Student: The target is a bacterial GIY-YIG domain-containing protein: MSWKLYIIETKAGKLYTGITTNLTRRLQEHKNKKKGARFFYFSEPQSVVYVEDHISRSSASKREYEIKKMSRTEKMMLIKK

The starting nanobody is: EVQLVESGGRLVRTGGSLRLSCAASGRGFTLIQMGWFRQAPGKEREVVAFILWRHDFTWHADFVKGRFTISRDNAKNTVYLQMNSLKPEDTAVYYCAADGRPESTGAQKAYWGQGTQVTVSS

Predicted complex (target, then binder):
């Protein structure tokens, strides 16, 4: 089972980082607005702008922590690669 | 700015197939993703599928259940929607959409095509 790290950019330009074993299902769950936190929202006003593949939850979690500590500028540089 | 040129919408019979194409043109932006939305009369517009432009990830809505496949050709800045096993319920205007990042602002912006009609007859 592979893990994915992803970054969401909202219409307001805010960036949120997450990890999941199934990005497709995660996005489908957020289309059903009765599930998930409101700040973690995969509707058409939001976009997945970055994805990384990880072999394990541990690897994905370490990367998530690293990315969450980044400034917006650093995150944008990562996204543009 | 980004301009989206759609093609391929037409009348087809139930069970038929159709391929939609959408080419993105313009300068001074980076594509983030492209996708397809549809809107039937009296209904809200809904996302059908999207594909990330710089990563290997596609997403399809549950209602297409493997009948539709999104793909891209980065060299042509073109996204495709292969639509198989068409049903009357698929009748709608299909819109190409793109999220891009203009170099001038660096902020993500959505761009829309004018739509192409798909009609599925019984």
């Amino acid at each position: 089972m592979s893990w994915k790290l992803y970054i969401i950019e909202t219409k307001a330009g805010k960036l949120y980082t997450g990890i999941t074993t199934n990005l497709t299902r995660r996005l489908q769950e957020h289309k059903n607005k009765k599930k998930g936190a409101r700040f973690f929202y995969f509707s058409e006003p939001q976009s997945v702008v970055y994805v990384e593949d990880h072999i394990s939850r541990s690897s994905a979690s370490k990367r998530e922590y690293e990315i969450k500590k980044m400034s917006r500028t650093e995150k944008m540089m990562l996204i543009k690669k | 700015e980004v301009q989206l040129v759609e093609s391929g919408g037409r009348l087809v019979r139930t069970g038929g197939s159709l391929r939609l194409s959408c080419a993105a043109s313009g300068r001074g932006f980076t594509l983030i993703q492209m996708g397809w939305f549809r809107q039937a009369p009296g209904k809200e517009r809904e996302v059908v599928a999207f594909i990330l432009w710089r990563h290997d990830f596609t997403w399809h809505a549950d209602f297409v259940k493997g009948r539709f496949t999104i793909s891209r050709d980065n060299a042509k800045n073109t996204v495709y929607l292969q639509m198989n096993s068409l049903k009357p319920e698929d009748t709608a205007v299909y819109y190409c959409a793109a999220d891009g990042r203009p170099e001038s602002t660096g902020a993500q912006k959505a761009y829309w095509g004018q739509g192409t009609q798909v009609t599925v007859s019984s």

Tutor: All structures and binding effects discussed here are computed, and none is measured.

Student: Numbering each chain sequentially, the first step is F57Y, W59L and Q108Y. In CDR2, F57 touches target L23 and L27, while W59 hydrogen-bonds to target T24's backbone and lies along T24, L27, Q28 and K31. In CDR3, Q108 hydrogen-bonds to target E9 and S47. Which way does binding move?

Tutor: Predicted binding deteriorates, so the start remains our template, the best design so far. No reliable pose emerges, and no single mutation can be blamed.

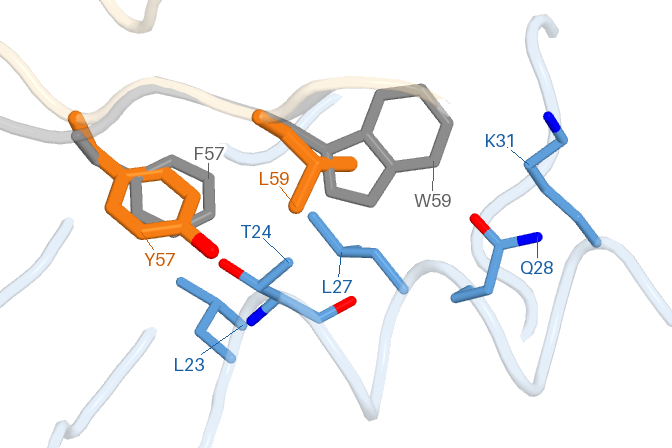
W59L and F57Y by target L23, T24 and L27, with old side chains gray, new ones orange and target residues blue. Here and below, any dashes link polar atoms that lie close in one sampled model; the text follows the consensus of the predictions, so the two can differ.

Student: CDR2's F50 rests on target L27. Would F50L hurt the grip?

Tutor: Yes, it is predicted to weaken binding. Leucine cannot be placed confidently, but it may be too small to cover that helix residue as the ring does.

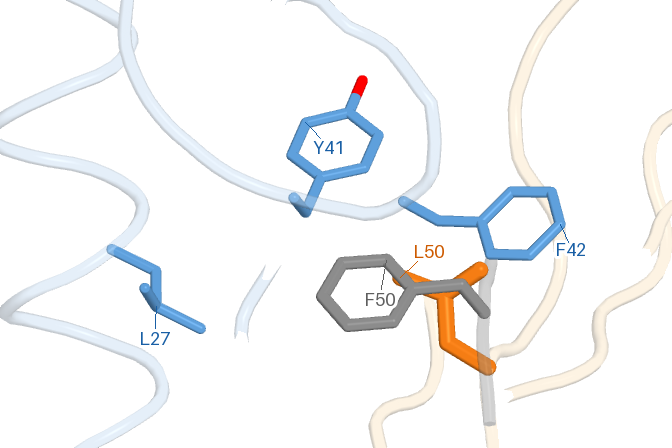
F50L near target L27, Y41 and F42.

Student: Can I order Q108Y alone, replacing the partner of target E9 and S47, without losing binding?

Tutor: No, predicted binding drops. The pose is uncertain, though a rigid ring plausibly crowds this polar spot.

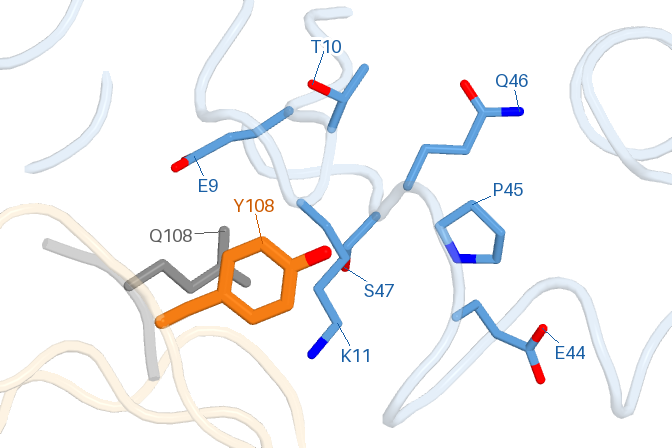
Q108Y near target E9 and S47.

Student: F50 touches target L27. In CDR3, D99 hydrogen-bonds to target S47, and R101 forms a salt bridge with target E9 and touches M76. Do F50W, D99L and R101S make a better binder?

Tutor: No, a worse one, by prediction. With no dependable pose, the changes in size and charge cannot be disentangled.

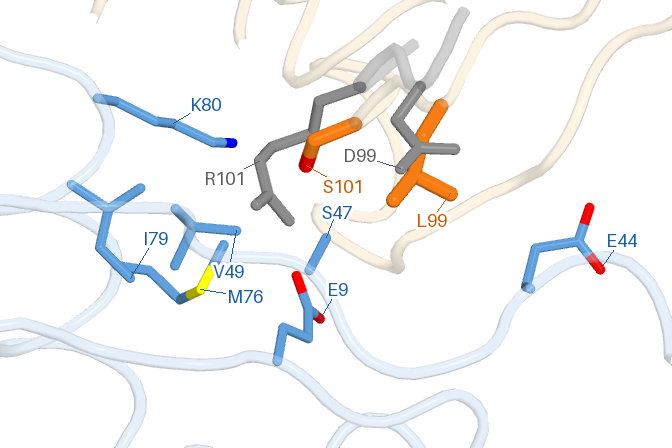
D99L and R101S near target E9, S47 and M76.

Student: CDR2's H55 leans on target Y50, W59 on the target's T24 helix, and Q108 on target E9. Could H55L, W59F and Q108W cost some grip?

Tutor: Yes, the modelled grip loosens, and the new contacts are unresolved. Another ring at binder position 108 is a suspect, though the other mutations also remove hydrogen-bonding groups.

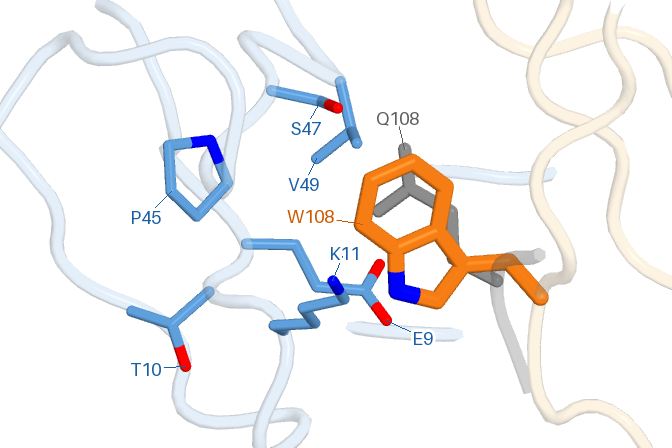
Q108W near target E9, P45 and S47.

Student: In CDR2, R54 hydrogen-bonds to the backbone of target K80 and K81, and T58 grazes target T24. CDR3's G106 has no steady partner. Would a variant with R54E, T58N and G106M beat the template?

Tutor: Probably not; it is predicted to fall short, with no clear pose. Glutamate cannot donate arginine's hydrogen bonds, which may contribute.

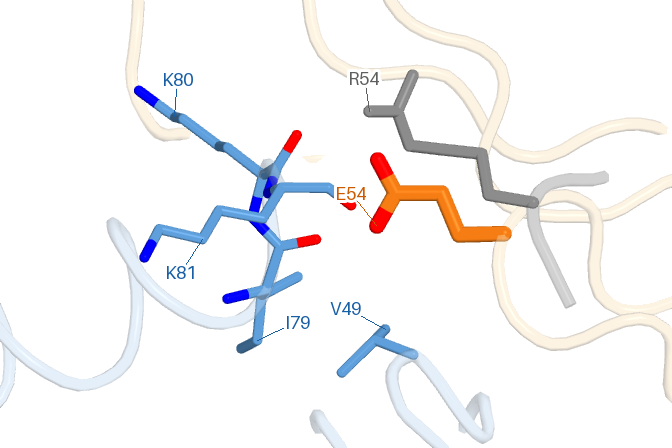
R54E near target K80 and K81.

Student: H55 sits against target Y50. Which direction does H55R take binding?

Tutor: Downward, in the prediction. Arginine's placement is unclear, but a long, charged chain may suit that tyrosine less than a compact ring does.

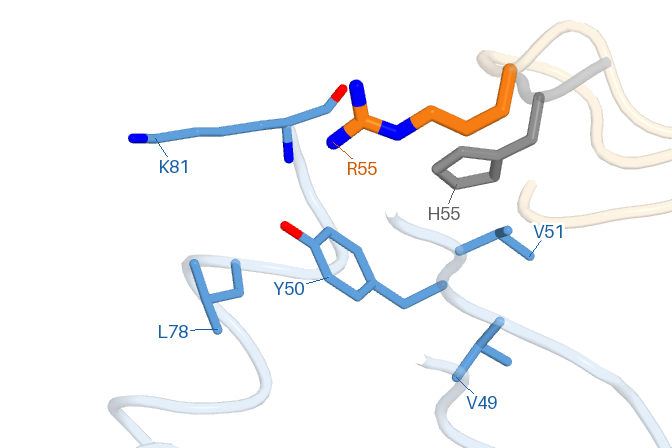
H55R near target V49, Y50 and V51.

Student: Would Q108S, shortening the side chain that bonds to target E9 and S47, hurt the grip?

Tutor: No, computed binding holds about steady, and the template stays. Serine only brushes target E9. Binder Q33 gains a hydrogen bond to target V48's backbone, binder L52 reaches target V49, and binder D99 sits near the like-charged target E9. Avoiding bulk at 108 seems to matter more than keeping glutamine's bonds.

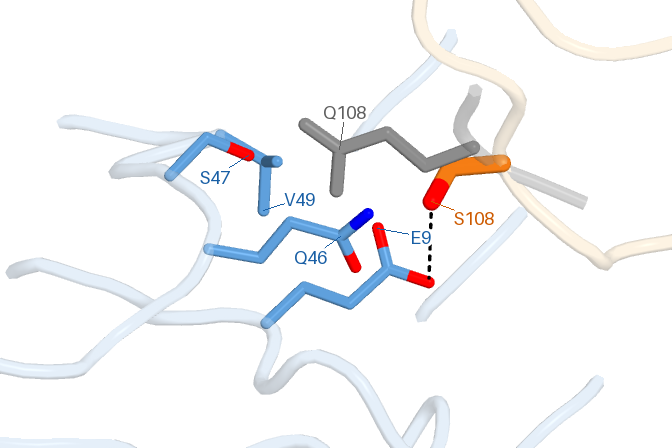
Q108S near target E9 and S47.

Student: CDR1's G28 and CDR3's A110 lack steady contacts, while H55 meets target Y50. Can I order G28T, H55N and A110F without worry?

Tutor: No, binding is expected to drop. No trustworthy pose shows why, though losing the histidine ring is one candidate.

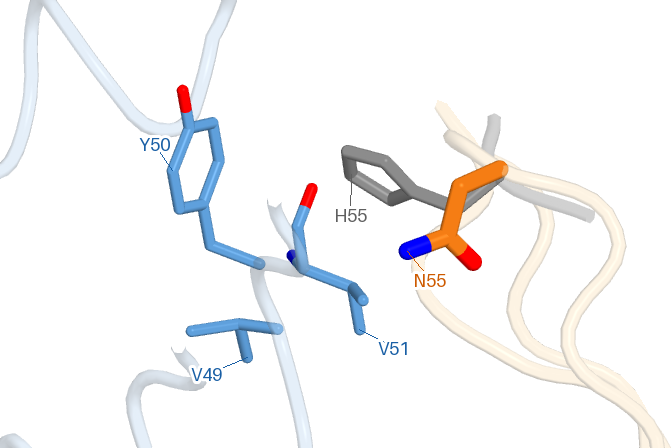
H55N near target V49, Y50 and V51.

Student: CDR1's Q33 skims target S47 and V48, T58 skims target T24, and D99 bonds to target S47. Do Q33S, T58S and D99R make a better binder?

Tutor: Yes, they are predicted to, and this becomes the template. The pose shifts, and the backbone of binder framework residue D62 gains a hydrogen bond to target Q28. S33 has no steady contact, while S58 and R99 just graze target T24 and S47, respectively. A positive charge replacing a negative one near target E9 may help, but no mutation is isolated.

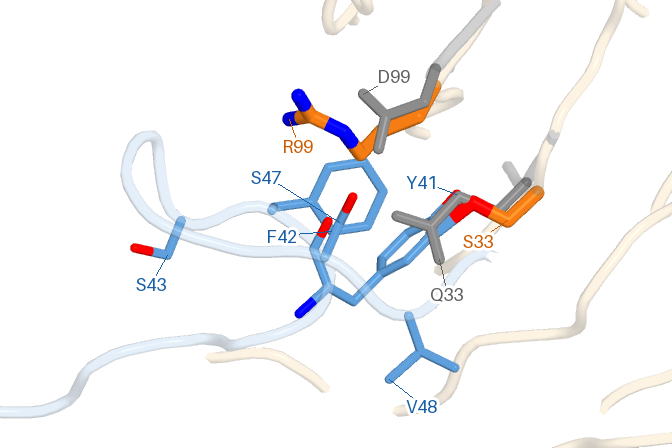
D99R and Q33S near target Y41, S47 and V48.

Student: W59 still bonds to target T24's backbone and covers T24, L27 and Q28. Could W59Q cost some grip?

Tutor: Yes, the predicted grip loosens greatly, leaving no reliable pose. Glutamine can donate a hydrogen bond too, so the helix probably needs tryptophan's broad face.

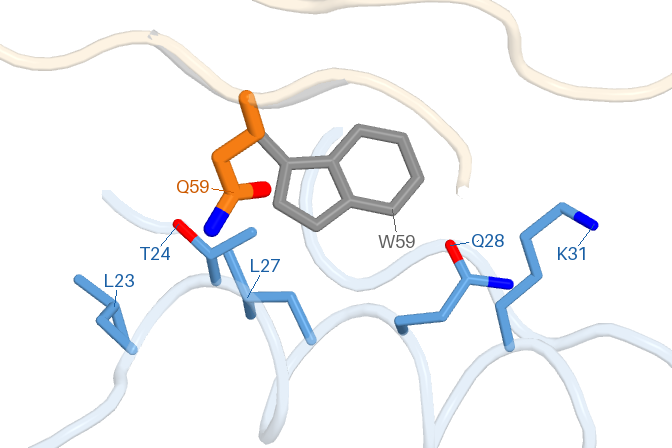
W59Q near target T24, L27 and Q28.

Student: CDR2's L52 lies on target V48, V49 and Y50. R54 now hardly reaches target K80 and K81, and CDR3's A98 has no steady partner. Would L52I, R54T and A98L beat the template?

Tutor: Probably not; they are predicted to fall far short. Without a clear pose I can only suggest that isoleucine's branching fits the strand poorly, or that bulk at 98 disturbs CDR3.

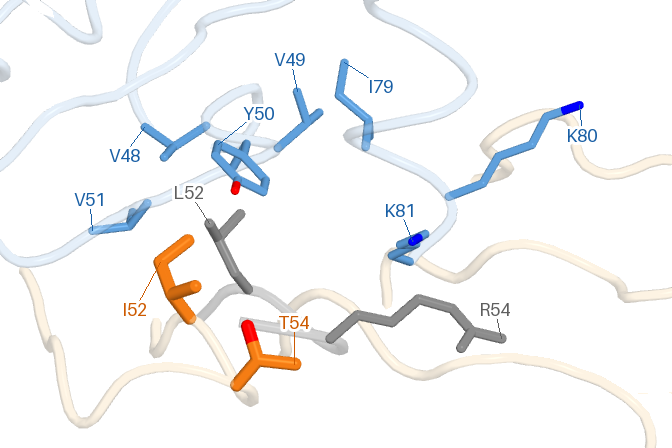
L52I and R54T near target V48, Y50 and K80.

Student: R54 has only that faint contact with target K80 and K81, and A98 and A110 have nothing steady. Which way do R54K, A98V and A110Y send binding?

Tutor: Steeply downward, by prediction, with no settled pose. The old contacts don't explain it; enlarging the alanines might reshape CDR3.

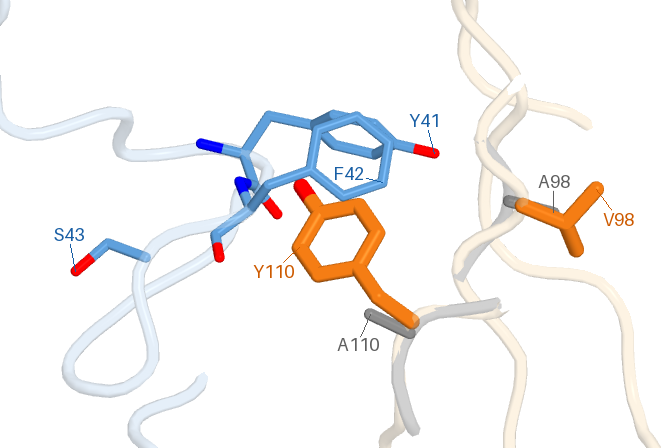
A110Y and A98V near target Y41, F42 and S43.

Student: R101 pairs with target E9 and touches M76. Would reversing its charge with R101D hurt the grip?

Tutor: No, it is predicted to improve it, giving a new template. The pose shifts, and D101 forms a salt bridge with target K80, while binder R99 takes over target E9 and binder Q108 loses its bond there. CDR1's T30 and I32 gain contacts with target K80 and I79, respectively. The likely benefit is that both target charges now have an opposite partner.

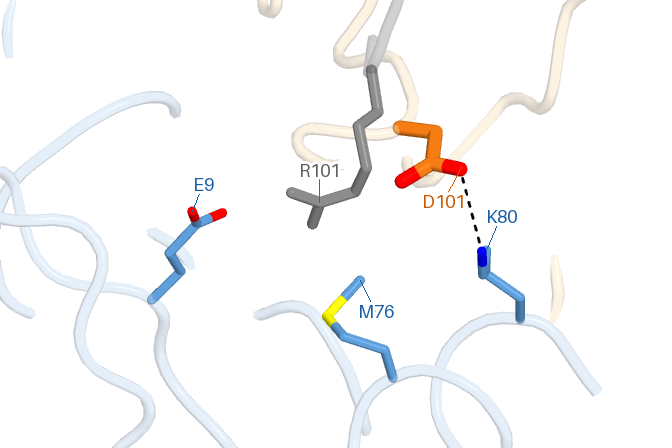
R101D near target E9, M76 and K80.

Student: S58 now has no steady target contact. Can I order S58Q without losing binding?

Tutor: Yes, binding is expected to improve, and the mutation joins the template. Q58 merely brushes target T24, so the contacts don't explain the gain.

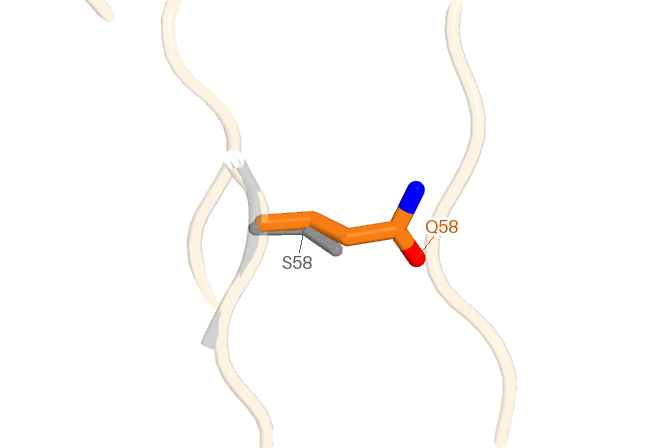
S58Q, with no target residue close enough to draw.

Student: H55 now touches target Y50 and hydrogen-bonds to target I79's backbone. Does H55N alone make a better binder?

Tutor: No, a far worse one, as modelled. N55 only grazes target V51. Binder T30 and R54 lose target K80, although R54 settles against target Y50 and K81, and binder W59 gains a bond to target T24. Since arginine also fares poorly, histidine's combination of ring shape and hydrogen bonding probably matters.

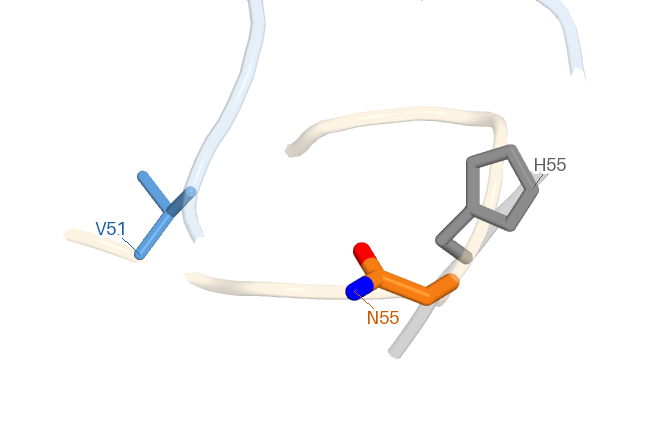
H55N near target V51.

Student: F50 contacts target L27, Q46 and V48, L52 spans target V48 through V51, and H55 holds target Y50 and I79. Could F50T, L52M and H55W cost some grip?

Tutor: Yes, the computed grip loosens sharply, and no convincing pose remains. This step probably disrupts packing along the strand, but each mutation's share is unknown.

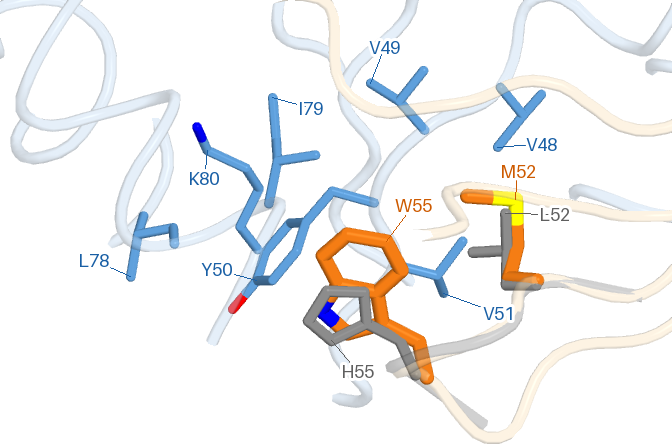
H55W and L52M near target V48, Y50 and I79.

Student: If L52M alone were built, changing only the contact with target V48 through V51, would it beat the template?

Tutor: Probably not; predicted binding falls far short. Its contacts are uncertain, but methionine is also hydrophobic, so the strand seems to prefer leucine's particular shape.

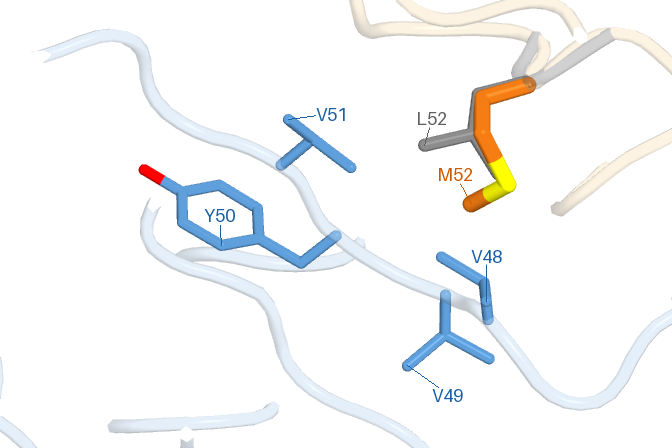
L52M near target V48, V49, Y50 and V51.

Student: Which design ranks highest overall?

Tutor: The one carrying Q33S, T58Q, D99R and R101D relative to the start. It is predicted to bind far better than the start, with moderate confidence in its interface: EVQLVESGGRLVRTGGSLRLSCAASGRGFTLISMGWFRQAPGKEREVVAFILWRHDFQWHADFVKGRFTISRDNAKNTVYLQMNSLKPEDTAVYYCAARGDPESTGAQKAYWGQGTQVTVSS

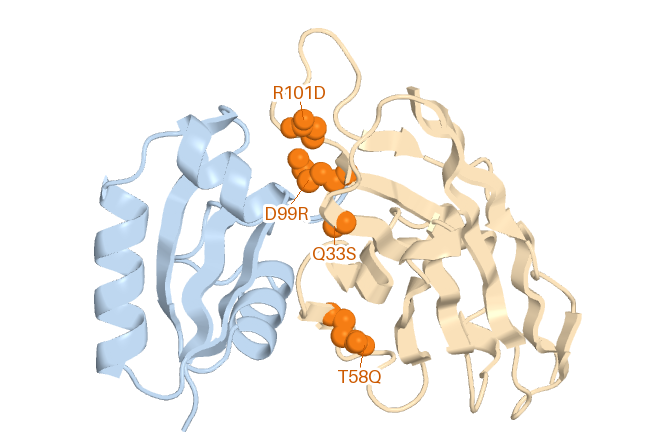
The whole complex, target pale blue and binder pale orange, with side chains that differ from the start as orange spheres.

Student: What does this target want from a binder?

Tutor: The predictions favor a closely fitted, largely hydrophobic CDR2. Aromatic F50, F57 and W59 cover the target helix around L27, L52 lies along the target's V48 to V51 strand, and H55 links target Y50 with I79's backbone. Beside them, R54 bonds to target K80's backbone, and glutamine is favored at 58 for unclear reasons.

In CDR3 they favor matched charges: positive R99 and K109 for target E9, negative D101 for target K80, and negative E103 for target R72. They disfavor shrinking binder F50 or W59, replacing L52 or H55 even with similar residues, and putting a bulky ring at 108.